Stepwise edits to a nanobody against signal recognition particle 19 kDa protein

The target was the signal recognition particle 19 kDa protein from Methanomicrobiales.

Target sequence: MAAGECIIYPCYFNAAYSRAEGRRVPRSIGVKAPVLTDLERALKKSGIPFRAEDKHHPAHWTRREGRLVVEWKEKKELLIRKVAQRLEARK

Starting nanobody, numbered sequentially along the chain: QVQLVESGGGLVQTGDSLRLSCAASGRTSSINLMGWFRQAPGKERELVAAIDWSDGDPYYADFAKGRFTISRDNAKNMLYLRMSSLKPEDTAVYYCAASVSKTFNLDASNFDYWGQGTQVTVSS

A model of the two together, with the target as the first chain:
């Protein structure tokens, strides 16, 4: 992992998941069944650089959801909130 | 490996419209992003608009929103920029650029191939 990068997974934003299953946002902010392309679009619209990888969150490694390696130098929780806002707006 | 040729620049008046074209040739199947950048004298090159080559989704700089439209013709490997409501501050050399990087990044450093540029001059 290069400096200034962090990883995000679709499960971070899944309102149906527990925090043990990987959710990182409150359920009220989460969305239904987020997929990798939802996150990609959110990052693209926010102007945040990223690349996709065919790797999985440890809690869901058999589901092959993918992940994004995001170029981000701020606190990771700020990135998660920005993505969540974009995902919510797509309702 | 990828060659880009711009056309369509010129001298126009405030409020006019202008359409820029960019023809891509060579190993175009590797392109993931294309975009338009501009550079005015004494200023840094800046993004105008970009398009994701896989799905056609456009992305615009704030100054371009509502006035400029980026589009593509996949069959002809053409990229377009329609500029309307032109202002003197839009005066610049406009460059077509392409990226083969797997990273989605709209910064100029992420673009691997550049055209020669076409001058757009907007008189008051």
């Amino acid at each position: 992992m290069a400096a200034g990068e962090c990883i995000i997974y679709p499960c971070y934003f899944n309102a149906a998941y527990s925090r043990a299953e990987g959710r990182r946002v409150p359920r009220s902010i989460g969305v239904k069944a987020p997929v990798l392309t939802d996150l990609e679009r959110a990052l693209k619209k926010s102007g945040i650089p990223f690349r996709a990888e065919d790797k999985h969150h440890p809690a869901h490694w058999t589901r092959r959801e993918g992940r994004l390696v995001v170029e981000w130098k701020e606190k990771k929780e700020l990135l998660i909130r920005k993505v969540a806002q974009r995902l919510e707006a797509r309702k | 490996q990828v060659q880009l040729v711009e056309s369509g620049g010129g001298l126009v008046q405030t409020g006019d419209s202008l359409r820029l074209s960019c023809a891509a040739s060579g190993r175009t199947s590797s392109i993931n992003l294309m975009g338009w950048f501009r550079q005015a004298p004494g200023k840094e090159r800046e993004l105008v608009a970009a398009i994701d080559w896989s799905d056609g989704d456009p992305y615009y700089a704030d100054f371009a929103k509502g006035r400029f439209t980026i589009s593509r013709d996949n069959a002809k490997n053409m990229l377009y920029l329609r500029m309307s409501s032109l202002k003197p501050e839009d005066t610049a050399v406009y460059y077509c650029a392409a990226s083969v990087s797997k990273t989605f990044n709209l910064d100029a450093s992420n673009f691997d191939y550049w055209g020669q540029g076409t001058q757009v001059t907007v008189s008051s």

All structures and binding effects described here were inferred by computation, not measured.

1. N105L, in CDR3 of the binder, was predicted to be highly damaging. In the starting design, which served as the first baseline, N105 lay against P49 in a target loop. With leucine, the nanobody could not be placed reliably on the target. Leucine is similar in size but has no polar group, so the site may need more than a nonpolar partner for the proline.

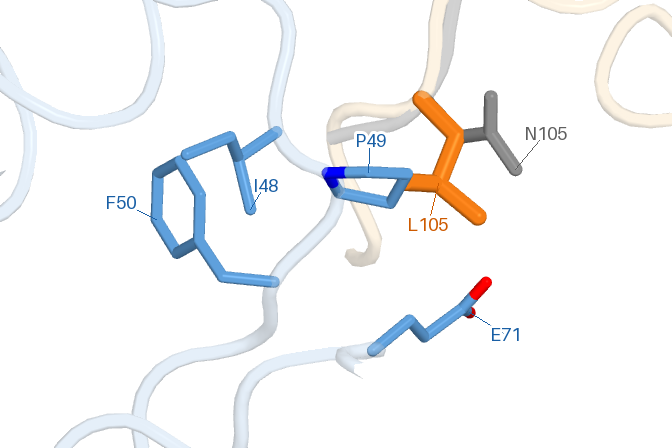
N105L overlaid on the baseline pose near target I48, P49, F50 and E71, with the old side chain in gray, the new one in orange and target residues in blue. Here and below, any dashes link polar atoms that lie close in one sampled model; the discussion ignores those that don't recur across predictions.

2. D52R/N105Q scored far below the baseline. Binder D52, in CDR2, had formed a salt bridge with K44 on a target helix, and the variant had no dependable binding mode. Arginine would set a positive charge beside that lysine, a plausible liability, but its effect could not be separated from that of the longer amide at 105.

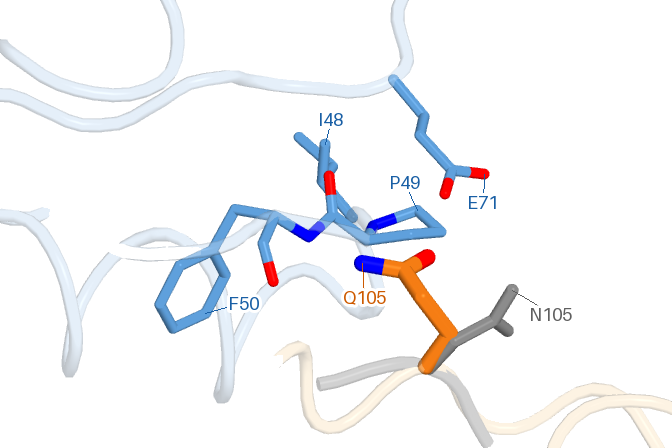
N105Q superimposed on the baseline pose, with target I48, P49, F50 and E71.

3. With F104L, the modelled interface deteriorated sharply. F104 in CDR3 had rested against target K44 and F50, and its backbone had hydrogen-bonded to that of F50, a strand residue. The leucine variant gave no credible complex. A smaller, nonaromatic side chain may cover too little surface to hold the loop against the strand.

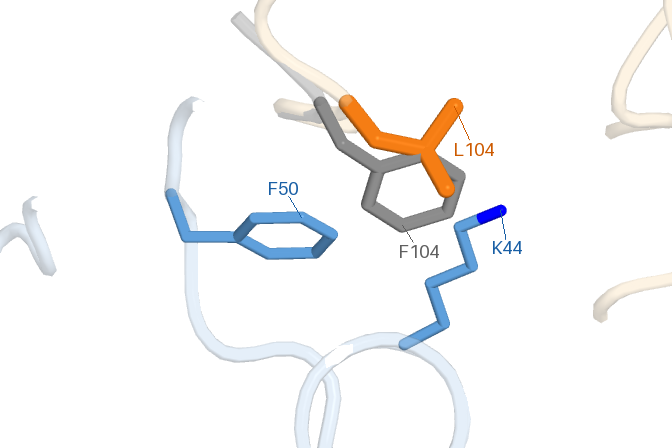
F104L placed on the baseline pose beside target K44 and F50.

4. D57L/F104W was predicted to be advantageous and became the baseline. W104 kept the phenylalanine's contacts, including the backbone hydrogen bond, and also reached target G47 and I48. In CDR2, D57 had made no lasting contact, whereas L57 grazed target R41. Binder D55 also gained a salt bridge with K44. The broader indole ring probably fitted the surface between helix and strand more fully, although the gain could not be assigned to either edit alone.

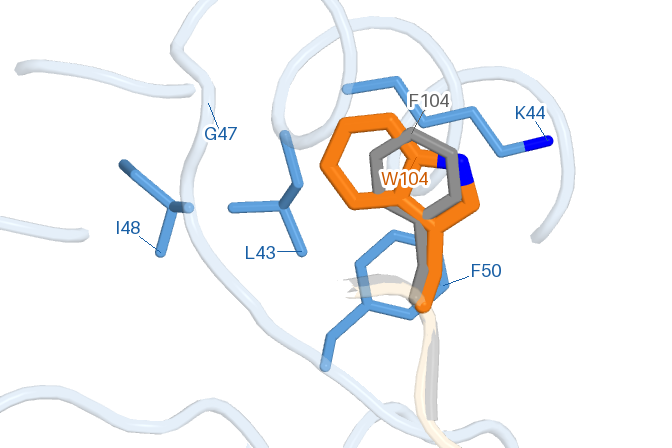
F104W with target L43, K44, G47, I48 and F50.

5. D55Y/W104Y scored well below the new baseline, and no trustworthy complex emerged. The edits removed the carboxylate that had paired with target K44 and replaced the indole spanning K44, G47, I48 and F50 with a smaller ring bearing a hydroxyl. Either change could have been responsible.

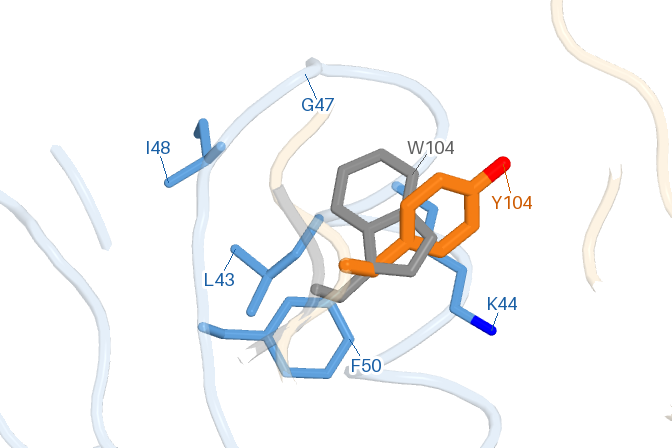
W104Y overlaid on the baseline pose, with target L43, K44, G47, I48 and F50.

6. K102D/T103I, in CDR3, was predicted to be severely damaging. Both original residues had only brushed target F50 and R51, with T103 also skimming E71, yet the variant's placement was uncertain. Such light contacts did not explain so large a loss.

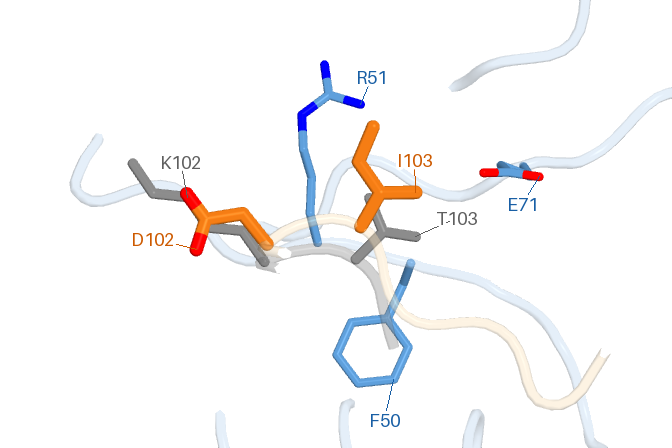
K102D/T103I set on the baseline pose near target F50, R51 and E71.

7. K102W/T103Y also scored far below the baseline. The same marginal contacts with the target strands gave way to a model with no convincing orientation. Adjacent bulky rings might have crowded the edge of the interface or reshaped the loop just before binder W104, but their separate effects were unresolved.

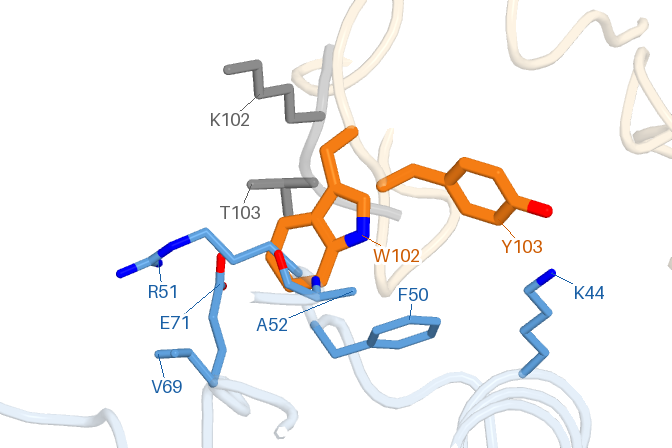
K102W/T103Y superimposed on the baseline pose, with target K44, F50, R51, A52, V69 and E71.

8. The modelled interface deteriorated with L57Y/T103S. Y57 lay against target K44 and K45, where leucine had only grazed R41. S103 stayed lightly in touch with F50 and R51 but no longer reached E71, and binder W104 lost its contact with target G47. The added packing in CDR2 may have come at the expense of the fit in CDR3, though neither edit was tested alone.

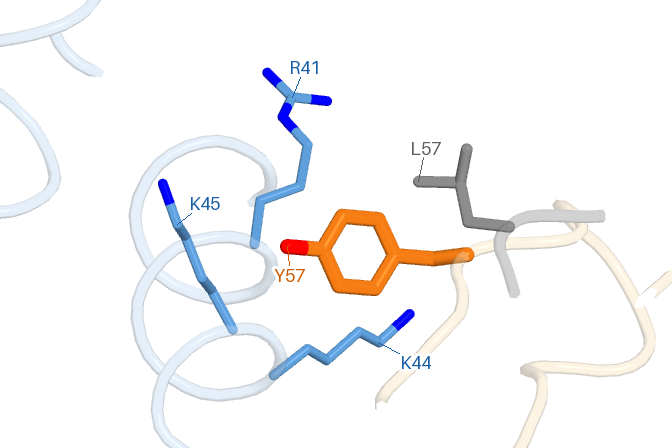
L57Y with target R41, K44 and K45.

9. D52T was predicted to be strongly damaging. The aspartate had been salt-bridged to target K44, and with threonine the nanobody had no well-supported position. This single edit suggested that the charge pair was important and that a small, neutral hydroxyl side chain could not substitute for it.

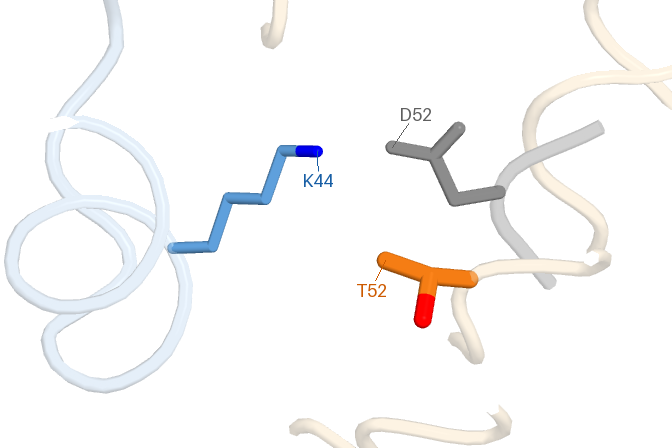
D52T beside target K44.

10. T103I on its own scored above the baseline and was carried forward. T103 had lightly touched target F50, R51 and E71, whereas I103 brushed only F50. Elsewhere, binder D52 now packed against K44 in addition to forming its salt bridge. The contacts at 103 did not account for the gain, although isoleucine favors an extended backbone and may have steadied the loop. The result also implicated K102D in the loss at step 6.

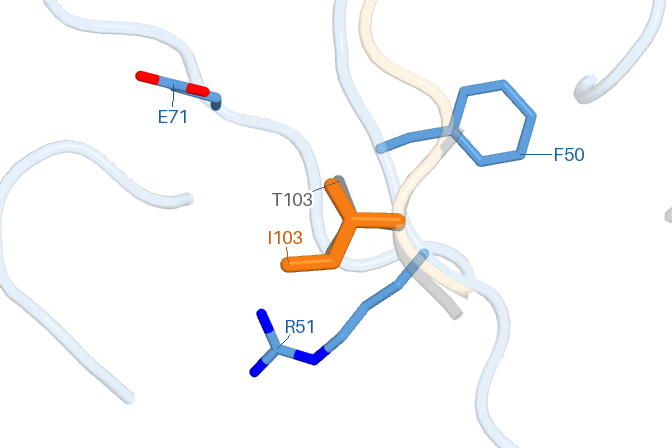
T103I with target F50, R51 and E71.

11. Under W104F/N105S, the modelled interface deteriorated greatly. W104 had covered target K44, G47, I48 and F50, and N105 had met P49, but the variant could not be positioned with confidence. Shrinking both side chains probably left too little of CDR3 against the target, with the share of each edit unknown.

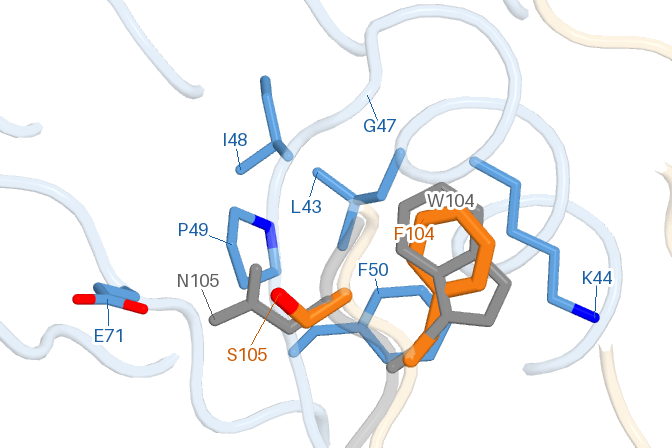
W104F/N105S with target L43, K44, G47, I48, P49, F50 and E71.

12. D52Y scored below the baseline. Tyrosine still packed against target K44 but could not form the salt bridge, and binder W104 lost its contacts with K44, G47 and I48. The ring's packing may explain why the predicted loss was smaller than with threonine, while its bulk appeared to disturb the seating of the tryptophan.

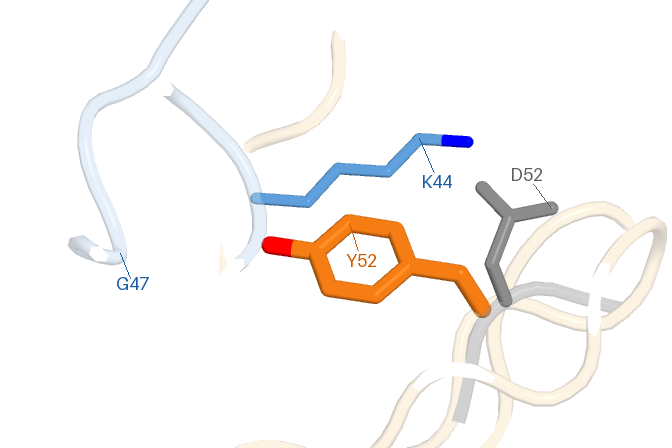
D52Y with target K44 and G47.

13. D52E/W104F was predicted to be very damaging. Glutamate kept the charge that had paired with target K44, and phenylalanine had been compatible with a modelled complex in the starting design, yet together they gave no reliable one. The longer acid may have been misaligned, the smaller ring may have given up the contacts with G47 and I48, or both.

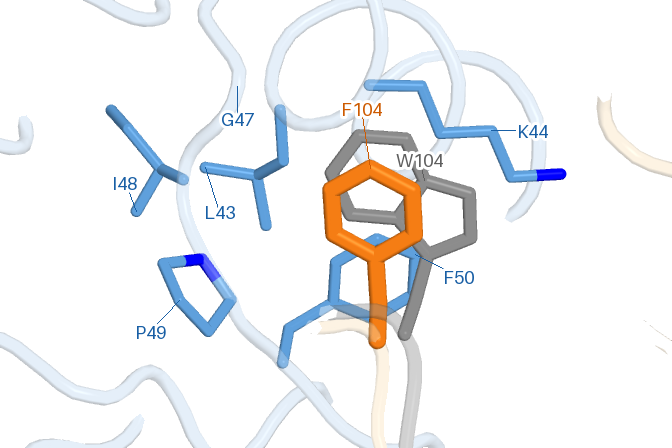
W104F placed on the baseline pose, with target L43, K44, G47, I48, P49 and F50.

14. D55Y/L57H scored far below the baseline and left the binding mode undefined. D55 had been salt-bridged to target K44, and L57 by this stage lay against R41, K44 and K45. The edits thus removed both an acid facing the basic helix and a leucine suited to the hydrocarbon stems of its side chains. D55Y had also been present in step 5, but was never isolated.

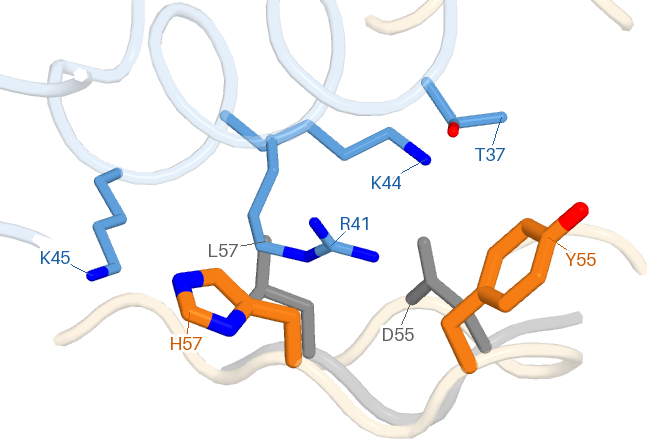
D55Y/L57H with target T37, R41, K44 and K45.

15. With D52Q/K102F, the modelled interface again deteriorated sharply, and no dependable arrangement was found. Glutamine lacked the charge for the salt bridge with target K44, in keeping with the earlier losses at 52. K102 had made only glancing contact with F50 and R51, and the contribution of its replacement was unclear.

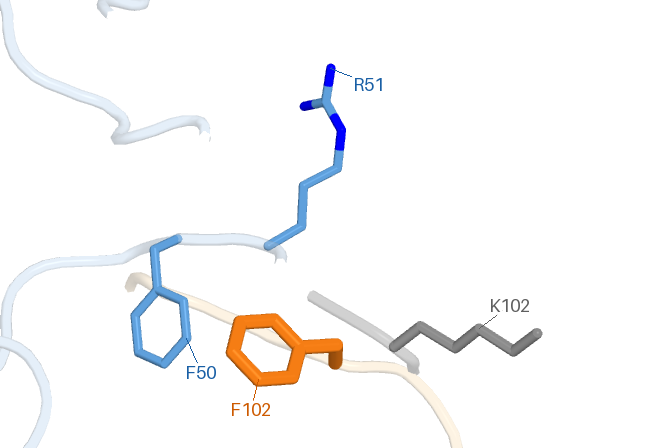
K102F overlaid on the baseline pose near target F50 and R51.

16. N105K was predicted to be advantageous and became the baseline. Lysine preserved the asparagine's contact with target P49 and extended to E71 on a strand, packing against it and forming a salt bridge. Its chemistry appeared to suit both parts of the site, with a hydrocarbon stem for the proline and a charged tip for the glutamate. Leucine, in step 1, had offered only the hydrocarbon.

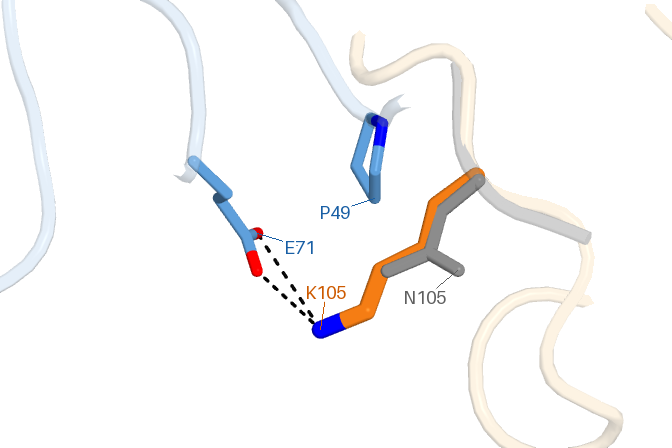
N105K with target P49 and E71.

17. D55W scored below the baseline. Tryptophan spread over target T37, E40, R41 and K44, and binder Y59 gained a contact with target S46, but the salt bridge from position 55 to K44 was gone. The wider packing apparently did not compensate for the lost charge pair.

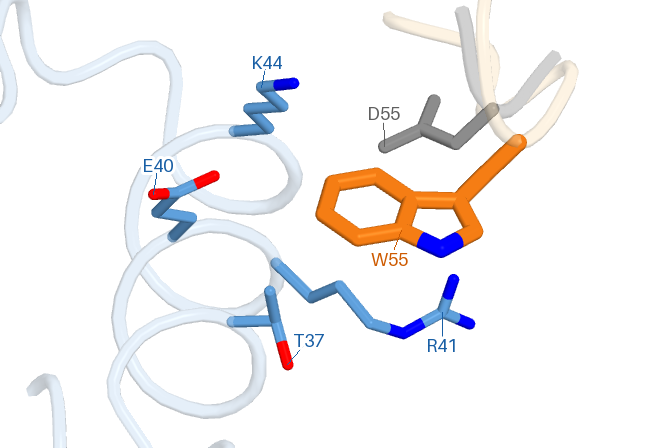
D55W with target T37, E40, R41 and K44.

18. K105E was predicted to be highly damaging. K105 had lain along target P49 and paired with E71, whereas the glutamate variant yielded no credible complex. Repulsion between the two acids was the likely cause, supporting the view that the positive charge had produced the gain in step 16.

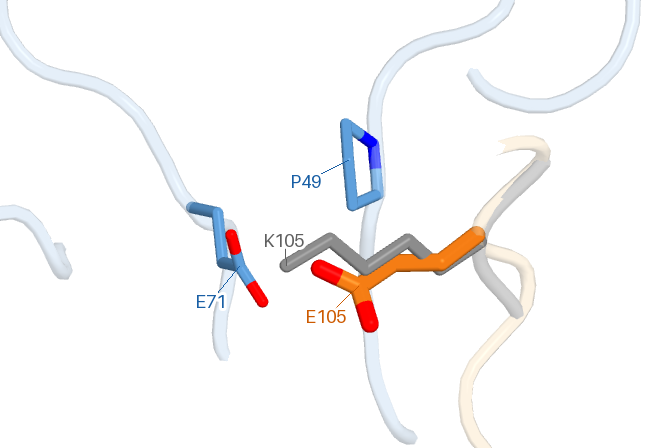
K105E superimposed on the baseline pose beside target P49 and E71.

The best design was the baseline set in step 16, carrying D57L/T103I/F104W/N105K. It scored far above the starting nanobody, and its interface was predicted with moderate confidence.

Final sequence: QVQLVESGGGLVQTGDSLRLSCAASGRTSSINLMGWFRQAPGKERELVAAIDWSDGLPYYADFAKGRFTISRDNAKNMLYLRMSSLKPEDTAVYYCAASVSKIWKLDASNFDYWGQGTQVTVSS

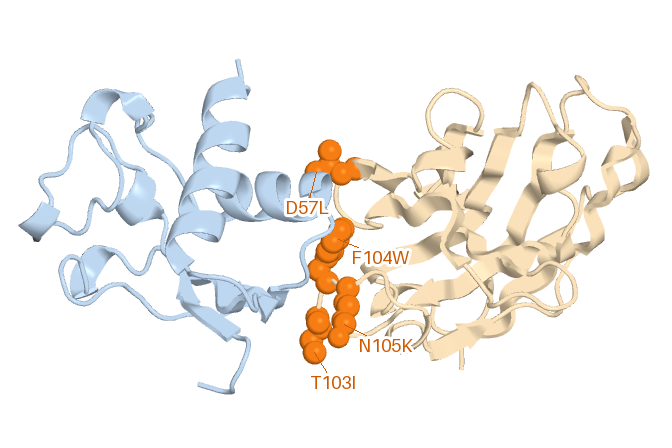
The final complex, with the target in pale blue, the binder in pale orange and side chains that differ from the start as orange spheres.

Against this target, the predictions favored a binder that surrounds K44 on the helix and continues across the adjoining loop to F50 and E71. In CDR2, they favored aspartates at 52 and 55, both salt-bridged to K44. Leucine at 57 lay against target R41 and K44, though its benefit was never isolated, and the unedited Y59 met G47. In CDR3, they favored tryptophan at 104, covering K44, G47, I48 and F50 while its backbone hydrogen-bonded to F50. They also favored lysine at 105, reaching past P49 to E71, and isoleucine at 103, despite its slight contact.

The predictions argued against replacing either aspartate, even with an aromatic ring that packs on the helix, and against a smaller side chain at 104 or leucine or an acid at 105. Binder K102 was best left alone, since every variant that changed it scored far lower, although always with a second edit present. Overall, matched charges on either side of a large aromatic anchor were favored over added contact alone.